The starting design is a nanobody that rests its CDR loops on the strands of a heavy metal transporter from Actinophytocola, with CDR3 running alongside the target's N-terminal stretch.

Target sequence: MHTIYNVYQVEGMTCAQCAASVTEELTGLDHVTDVAVNLTTGNVTITSATEVHRRQVAAAVAHAGHRLAD

Starting nanobody: QVQLQESGGGLVQAGGSLRLSCAASGRTSSIFAYGWFRQAPGKEREFVAAIILLIDRTNYADSVKGRFTISRDNAKNTVYLQMNSLKPEDTAVYYCAANEQRWDEDDIEYWGQGTQVTVSS

Computed backbone of the complex, before any changes:
């Protein structure tokens, strides 16, 4: 079984509800098996079975009301 | 640039233990993950274990689960592989690996030179 880890920074997550919304949207992406959010840094680590493209991540984060930092 | 140097390999009897070390030097503060791979003669290099530093998460190949443990010492920029209950099929050259931005077993950025582990029956 192949496991890929990627980290992104998500802007504007200032509370647990924000983190939960982002987590819910990202967990819904195909082949994503885990999402870990660090509210202090804004870092989100995505674990997946296959490559998940940045465009998919950005769209999910936007649907949760936030934006990926560059 | 990151440089990796393995040590701790050798000859051990089946059922024995060895602890491998991998010392990282250079731009080590940017390392996202370390891993161990191995390659037996005539076989493809295969994944053994990984540690994802940011989330302190470990992952193991099925063939070594319960026997091998990856760990780290951040102060020394060193990652370890504790190998217990060794079997002759664990005989291989063991390689340390590191990535800076992400971890994908099929896309490794930095490799060590390797250390030989030989398990006698």
């Amino acid at each position: 079984m192949h496991t890929i880890y990627n980290v992104y920074q998500v802007e504007g997550m200032t509370c647990a509800q924000c983190a939960a919304s982002v987590t819910e949207e990202l967990t819904g992406l195909d082949h994503v098996t885990d999402v870990a959010v660090n509210l202090t840094t804004g870092n989100v680590t995505i674990t997946s079975a296959t490559e998940v493209h940045r465009r998919q991540v950005a769209a999910a984060v936007a649907h949760a009301g936030h934006r990926l930092a560059d | 640039q990151v440089q990796l140097q393995e040590s701790g390999g050798g000859l051990v009897q089946a059922g024995g233990s060895l602890r491998l070390s991998c010392a990282a030097s250079g731009r080590t503060s940017s390392i996202f993950a370390y891993g161990w791979f191995r390659q037996a003669p005539g076989k493809e290099r295969e994944f053994v274990a990984a540690i994802i530093l940011l989330i302190d998460r470990t992952n193991y190949a099925d063939s070594v689960k319960g026997r091998f443990t990856i760990s780290r010492d951040n102060a020394k920029n060193t990652v370890y592989l504790q190998m217990n209950s060794l079997k002759p099929e664990d005989t291989a050259v063991y390689y340390c690996a590191a990535n800076e931005q992400r971890w994908d077993e099929d896309d490794i950025e930095y490799w060590g030179q390797g250390t030989q582990v030989t398990v006698s029956s």

All structures and binding outcomes here are predicted by computation, and none is measured. Numbering is sequential along each chain and follows no antibody scheme.

The binder's Phe32, Ile52, Leu54 and Ile55 cover a patch formed by target Tyr5, Val7 and Thr45, while binder residues 102 to 106 follow the target from Asn6 back to His2. Each nanobody mutant is made from the best design so far, the current lead, and compared with it.

What does lengthening CDR3's Asp106 to Glu do? Predicted binding stays about the same, and Asp is kept. Either acid rests against target His2, so the extra methylene adds no new partner.

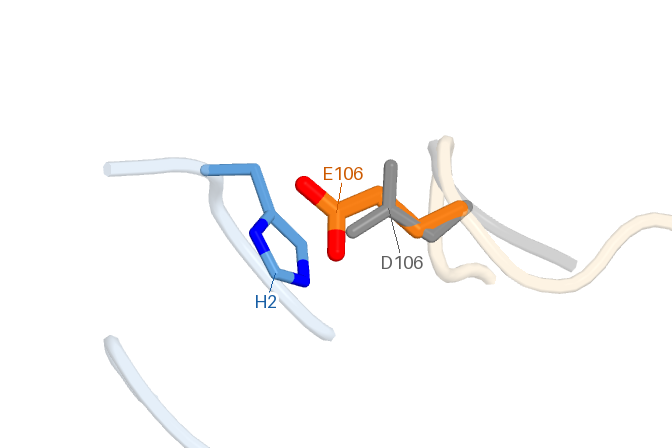
Asp106 to Glu beside target His2, with the old side chain gray, the new one orange and target residues blue. Throughout, dashed lines are the polar contacts of just the one model drawn; only those that persist from model to model count as bonds in the text.

Does reversing the neighboring charge, Glu105 to Arg, matter? This mutant is a comparable predicted binder and is set aside. Arg lies against target His2 as Glu does, and an added contact between binder Phe32 and target Thr45 brings no evident benefit.

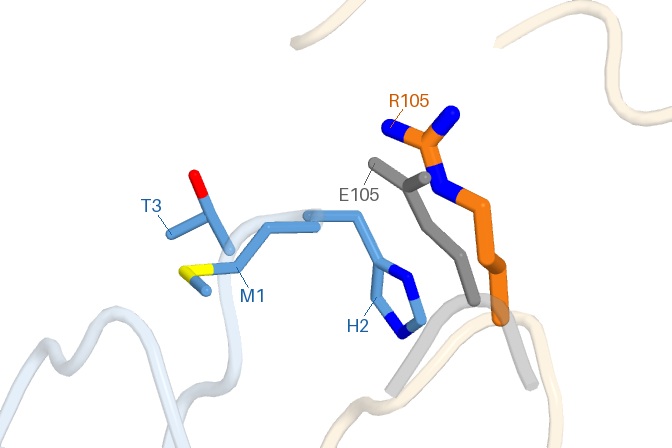
Glu105 to Arg near target Met1, His2 and Thr3.

What follows from changing Trp103 to Asn, in the middle of CDR3? The result is a poorer predicted binder. Trp both packs against target Tyr5 and forms a backbone hydrogen bond with it, whereas the Asn mutant cannot be placed reliably. Asn has the same backbone groups, so the large ring probably helps hold them in position.

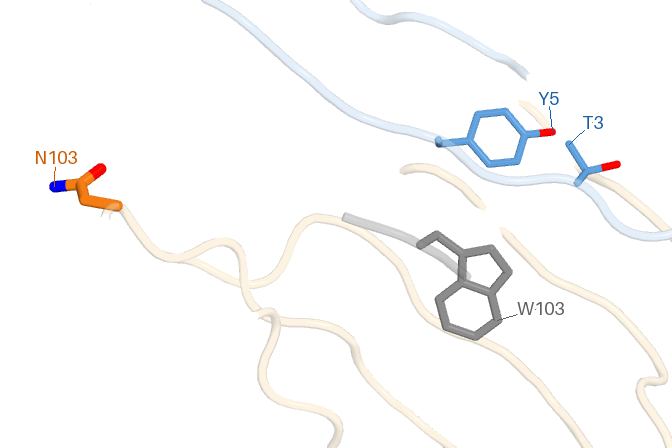
Trp103 to Asn, laid onto the earlier design's pose, with target Thr3 and Tyr5.

How does CDR2 take Ile52 to Glu? It too gives a poorer predicted binder. Ile presses on target Tyr5, and with Glu the pose becomes uncertain. A likely reason is the cost of stripping water from a carboxylate to set it against an aromatic ring.

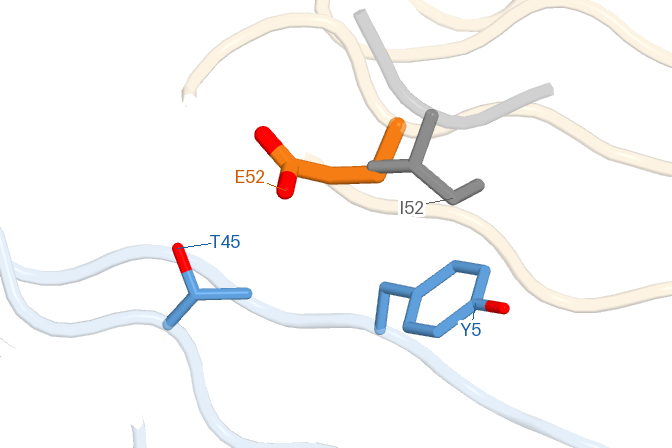
Ile52 to Glu near target Tyr5 and Thr45.

What about CDR3's Arg102 to Lys? The mutant is neither a better nor a poorer predicted binder, so Arg stays. Lys preserves the salt bridge to target Glu51 and the packing on target Asn6, while trading a hydrogen bond to Asn6 for contact with target Ile4.

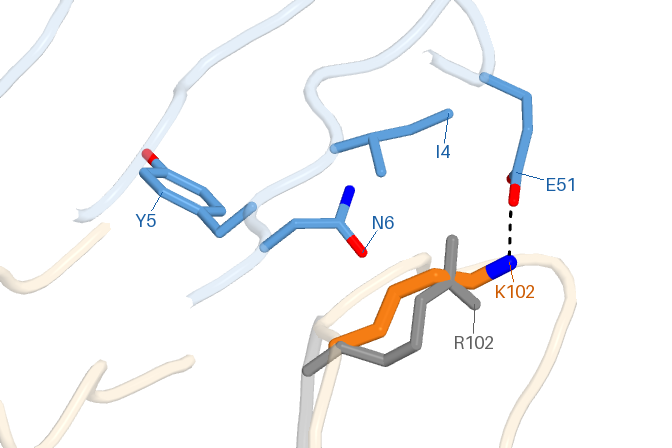
Arg102 to Lys among target Ile4, Tyr5, Asn6 and Glu51.

What comes of shortening Glu105 to Asp? Predicted binding is much the same, and Glu remains. The shorter acid only grazes target Met1, His2 and Thr3, where Glu rests on His2. Binder Asp104 picks up packing against that histidine, while binder Ile55 loses touch with target Tyr5.

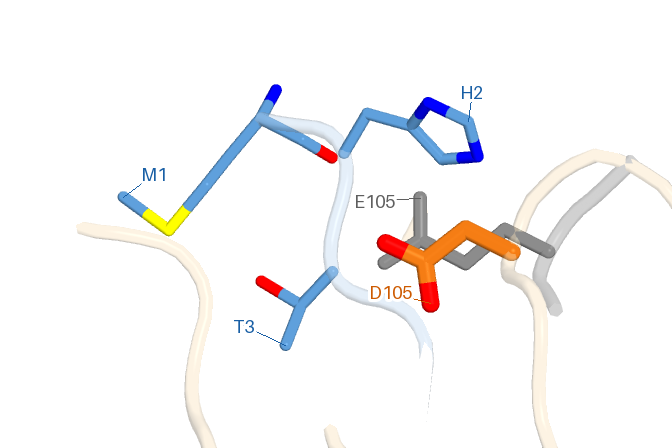
Glu105 to Asp near target Met1, His2 and Thr3.

And if the mutation is Arg102 to Ser? This is a better predicted binder and becomes the current lead. Ser still touches target Asn6 but gives up the hydrogen bond and salt bridge, and binder Asp106 loosens from target His2. Meanwhile binder Gln101 gains a backbone hydrogen bond with target Val7, and binder Phe32 meets target Thr45. A smaller residue may let the two backbones pair more fully.

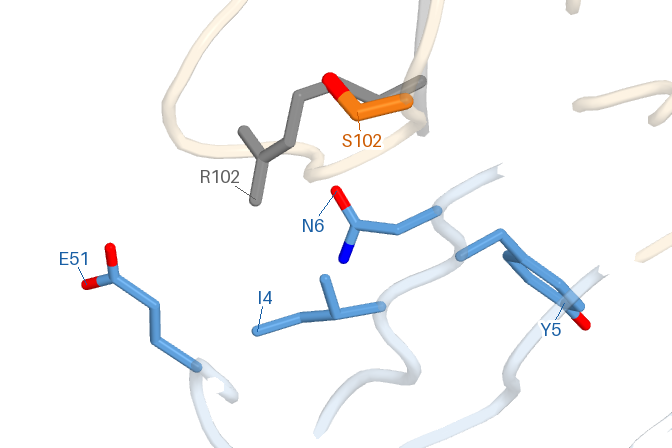
Arg102 to Ser among target Ile4, Tyr5, Asn6 and Glu51.

Over in CDR1, what does Ile31 to Thr bring? A better predicted binder results, and the mutation is carried forward. Ile has no consistent contact with the target, and Thr merely brushes target Val7 and Asn43. Binder Phe32 also loses its packing on target Tyr5, Val7 and Thr45, so the contacts do not explain the gain.

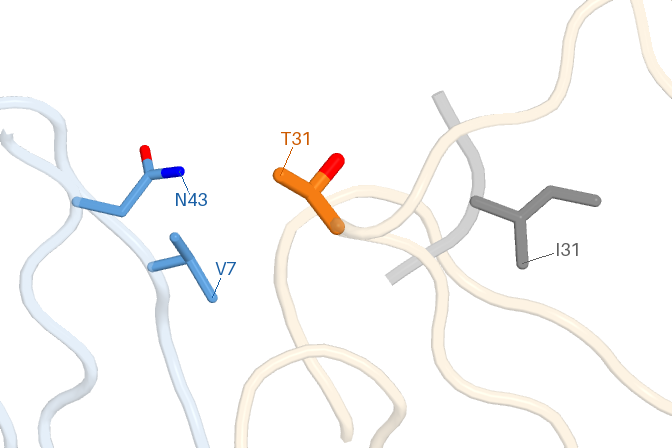
Ile31 to Thr near target Val7 and Asn43, with the earlier binder laid onto the mutant's pose.

How does CDR3 respond to Asp104 to Phe? The mutant is a far poorer predicted binder. Asp hydrogen-bonds to target His2 and lies against target Ile4, but with Phe no dependable pose emerges. The ring cannot supply that hydrogen bond and may also be too bulky.

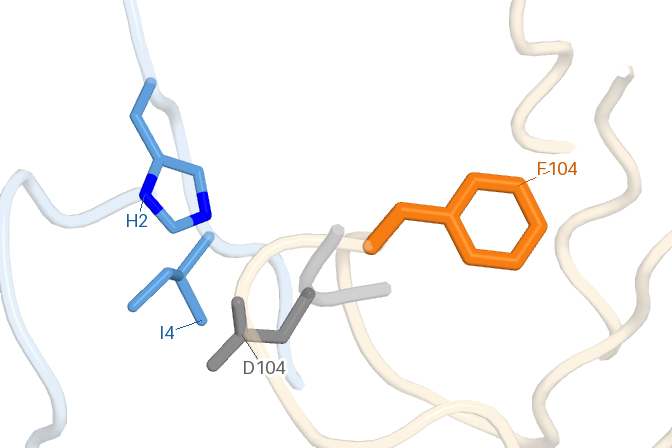
Asp104 to Phe, laid onto the earlier design's pose, with target His2 and Ile4.

What does the same ring do a few residues away, as Gln101 to Phe? It makes an equivalent predicted binder, so Gln is retained. The backbone hydrogen bond to target Val7 survives, and the ring adds packing on that valine without a clear payoff.

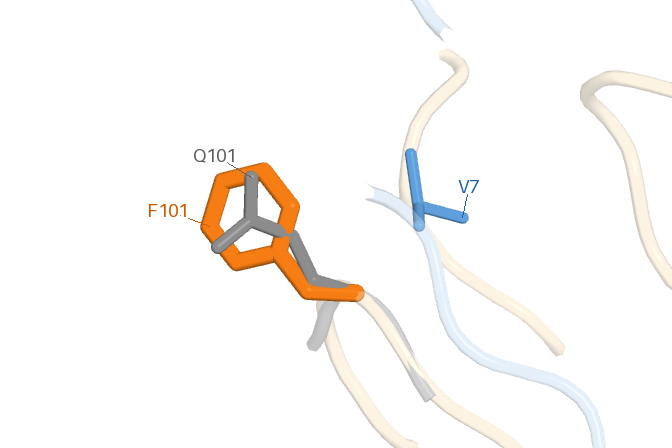
Gln101 to Phe beside target Val7.

How does Glu105 to Arg fare on the current lead? This time it yields a far poorer predicted binder. Glu leans on target His2, whereas the Arg mutant has no trustworthy placement. The same mutation is neutral in the starting design, so the changes at binder positions 102 and 31 appear to alter what the loop tolerates.

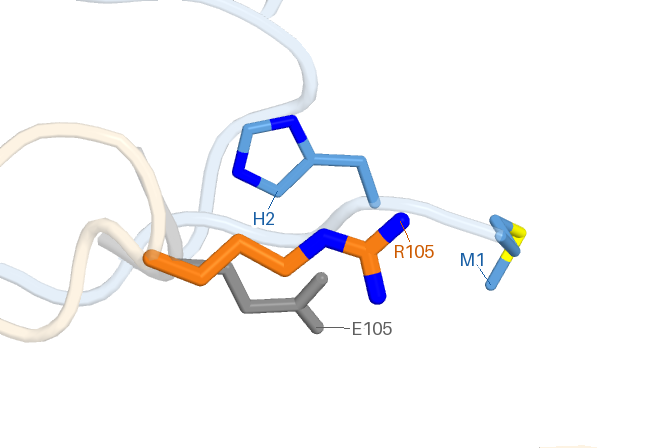
Glu105 to Arg, laid onto the earlier design's pose, with target Met1 and His2.

What happens next door with Asp106 to Trp? A far poorer predicted binder comes out. Trp packs against target His2, which Asp only skims in the current lead, so the contacts alone do not account for the drop. Added contact need not mean better predicted binding.

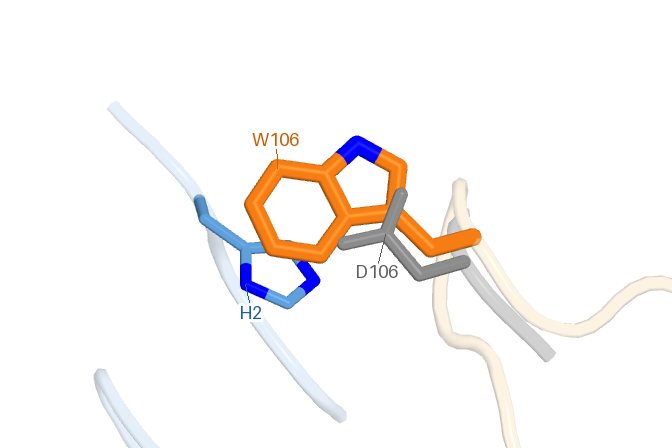
Asp106 to Trp beside target His2.

What if a side chain is removed altogether, with Ser102 to Gly? The mutant is a better predicted binder and takes over as the current lead. Ser's packing on target Asn6 gives way to light contact with target Tyr5, Asn6 and Val7, and binder Thr31 now settles against Val7. Glycine's small size and flexibility may ease the loop's fit along the strand.

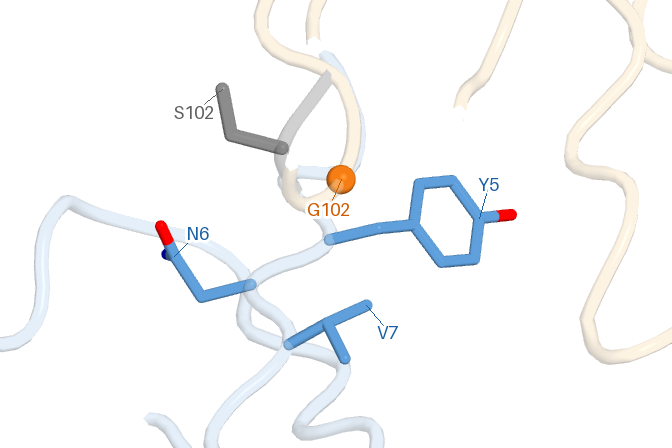
Ser102 to Gly along target Tyr5, Asn6 and Val7.

Where does Gly102 to Tyr lead? It produces a poorer predicted binder, and Gly stays. Tyr restores packing on target Asn6, but binder Thr31 loses its hold on target Val7. With Arg and Lys alike, Ser ahead of them and Gly ahead of both Ser and Tyr, this position seems to reward smallness.

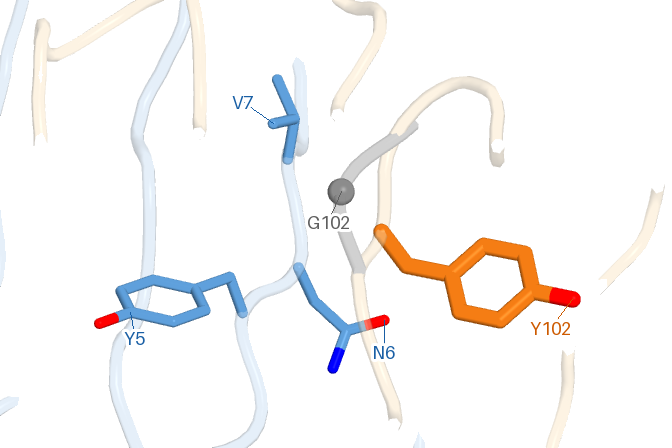
Gly102 to Tyr along target Tyr5, Asn6 and Val7.

How about a ring that carries a hydroxyl, Asp104 to Tyr? This is a far poorer predicted binder. In place of Asp's hydrogen bond to target His2 and packing on target Ile4, there is only an uncertain pose. Both aromatic replacements fare badly, which suggests a need for a small or acidic side chain.

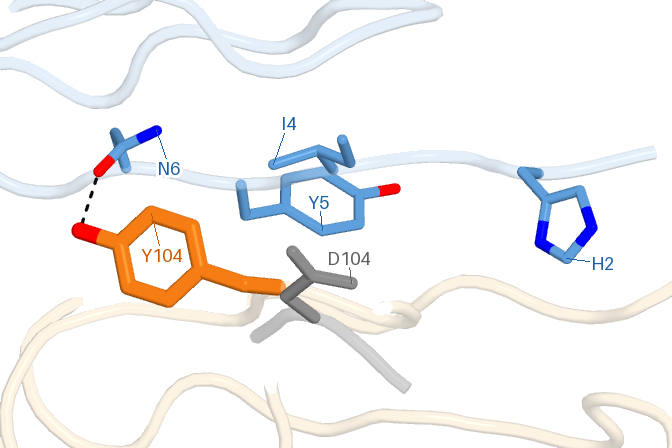
Asp104 to Tyr near target His2, Ile4, Tyr5 and Asn6.

Back in CDR2, what is the effect of Ile55 to Phe? The mutation makes a far poorer predicted binder. Ile nestles against target Tyr5 and Thr45, while the Phe mutant cannot be positioned with confidence. Both residues are hydrophobic, so size or shape is the likely problem.

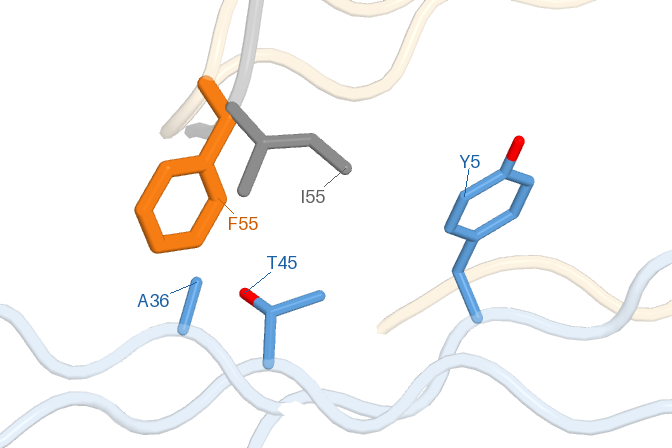
Ile55 to Phe near target Tyr5, Ala36 and Thr45.

What does the adjacent Leu54 to Phe give? Again, the answer is a far poorer predicted binder. Leu touches target Val7 and Asn43 in the current lead, and Phe exchanges both for target Thr45. The flat ring probably cannot occupy the space that Leu fills.

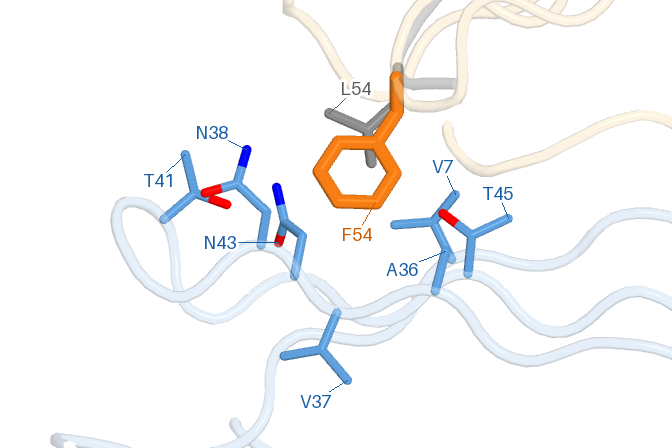
Leu54 to Phe among target residues including Val7, Asn43 and Thr45.

And what of its isomer, Leu54 to Ile? This better predicted binder becomes the current lead. Ile keeps the contacts with target Val7 and Asn43 and adds target Thr45. Branching closer to the backbone seems to fit the same volume more snugly to the strands.

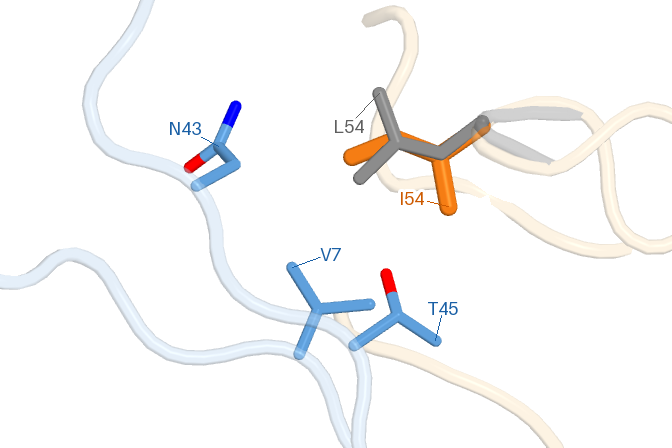
Leu54 to Ile near target Val7, Asn43 and Thr45.

What does trimming CDR3's Gln101 to Ser do? It leaves a far poorer predicted binder, so Gln is kept. The backbone hydrogen bond to target Val7 disappears, and Ser makes no lasting contact with the target. Since Gln and Phe both support that bond, a larger side chain may help position the backbone.

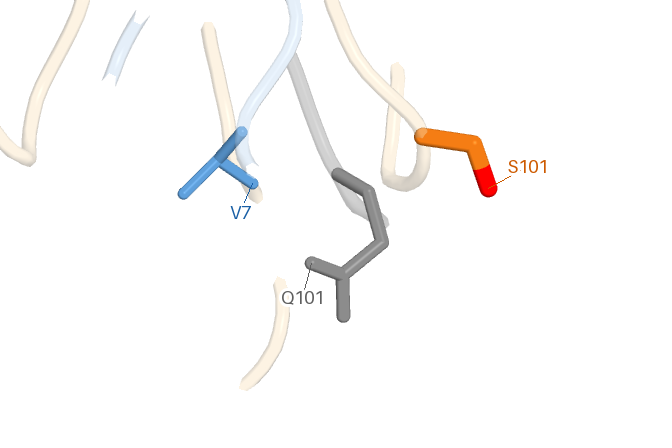
Gln101 to Ser beside target Val7.

The best design overall combines Ile31 to Thr, Leu54 to Ile and Arg102 to Gly, the last reached by way of Ser. It is a far better predicted binder than the starting nanobody, although its interface is modelled with only moderate confidence.

Final nanobody: QVQLQESGGGLVQAGGSLRLSCAASGRTSSTFAYGWFRQAPGKEREFVAAIILIIDRTNYADSVKGRFTISRDNAKNTVYLQMNSLKPEDTAVYYCAANEQGWDEDDIEYWGQGTQVTVSS

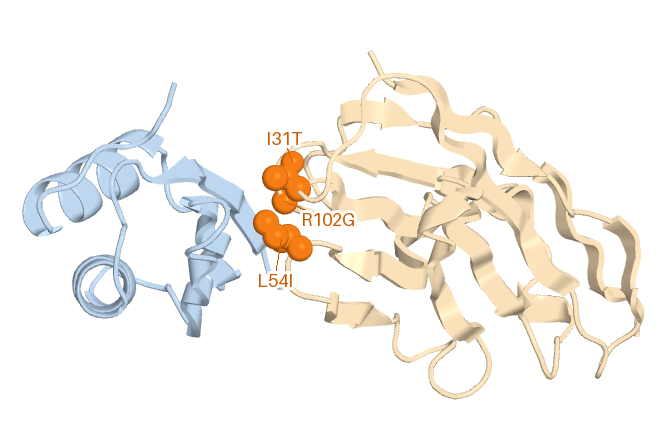
The final complex, with the target pale blue, the binder pale orange and the side chains that differ from the start as orange spheres.

Against this target, the predictions favor a CDR3 that pairs with the strand, with backbone hydrogen bonds from binder Gln101 to target Val7 and from binder Trp103 to target Tyr5. That pairing appears to want substantial side chains, Gln or Phe at 101 and Trp at 103, with Gly between them even at the price of a salt bridge. Further along, the binder's acidic Asp104, Glu105 and Asp106 gather around target His2.

On the face formed by target Tyr5, Val7, Asn43 and Thr45, the predictions favor compact, branched hydrophobic residues, with Ile at binder positions 52, 54 and 55. Binder Thr31 adds packing on target Val7, and binder Asn59 hydrogen-bonds to target Tyr5. In the binder, the predictions argue against an acid at 52, Phe at 54 or 55, Ser at 101, bulk at 102, Asn at 103, aromatic rings at 104 or 106 and, once positions 31 and 102 have changed, Arg at 105.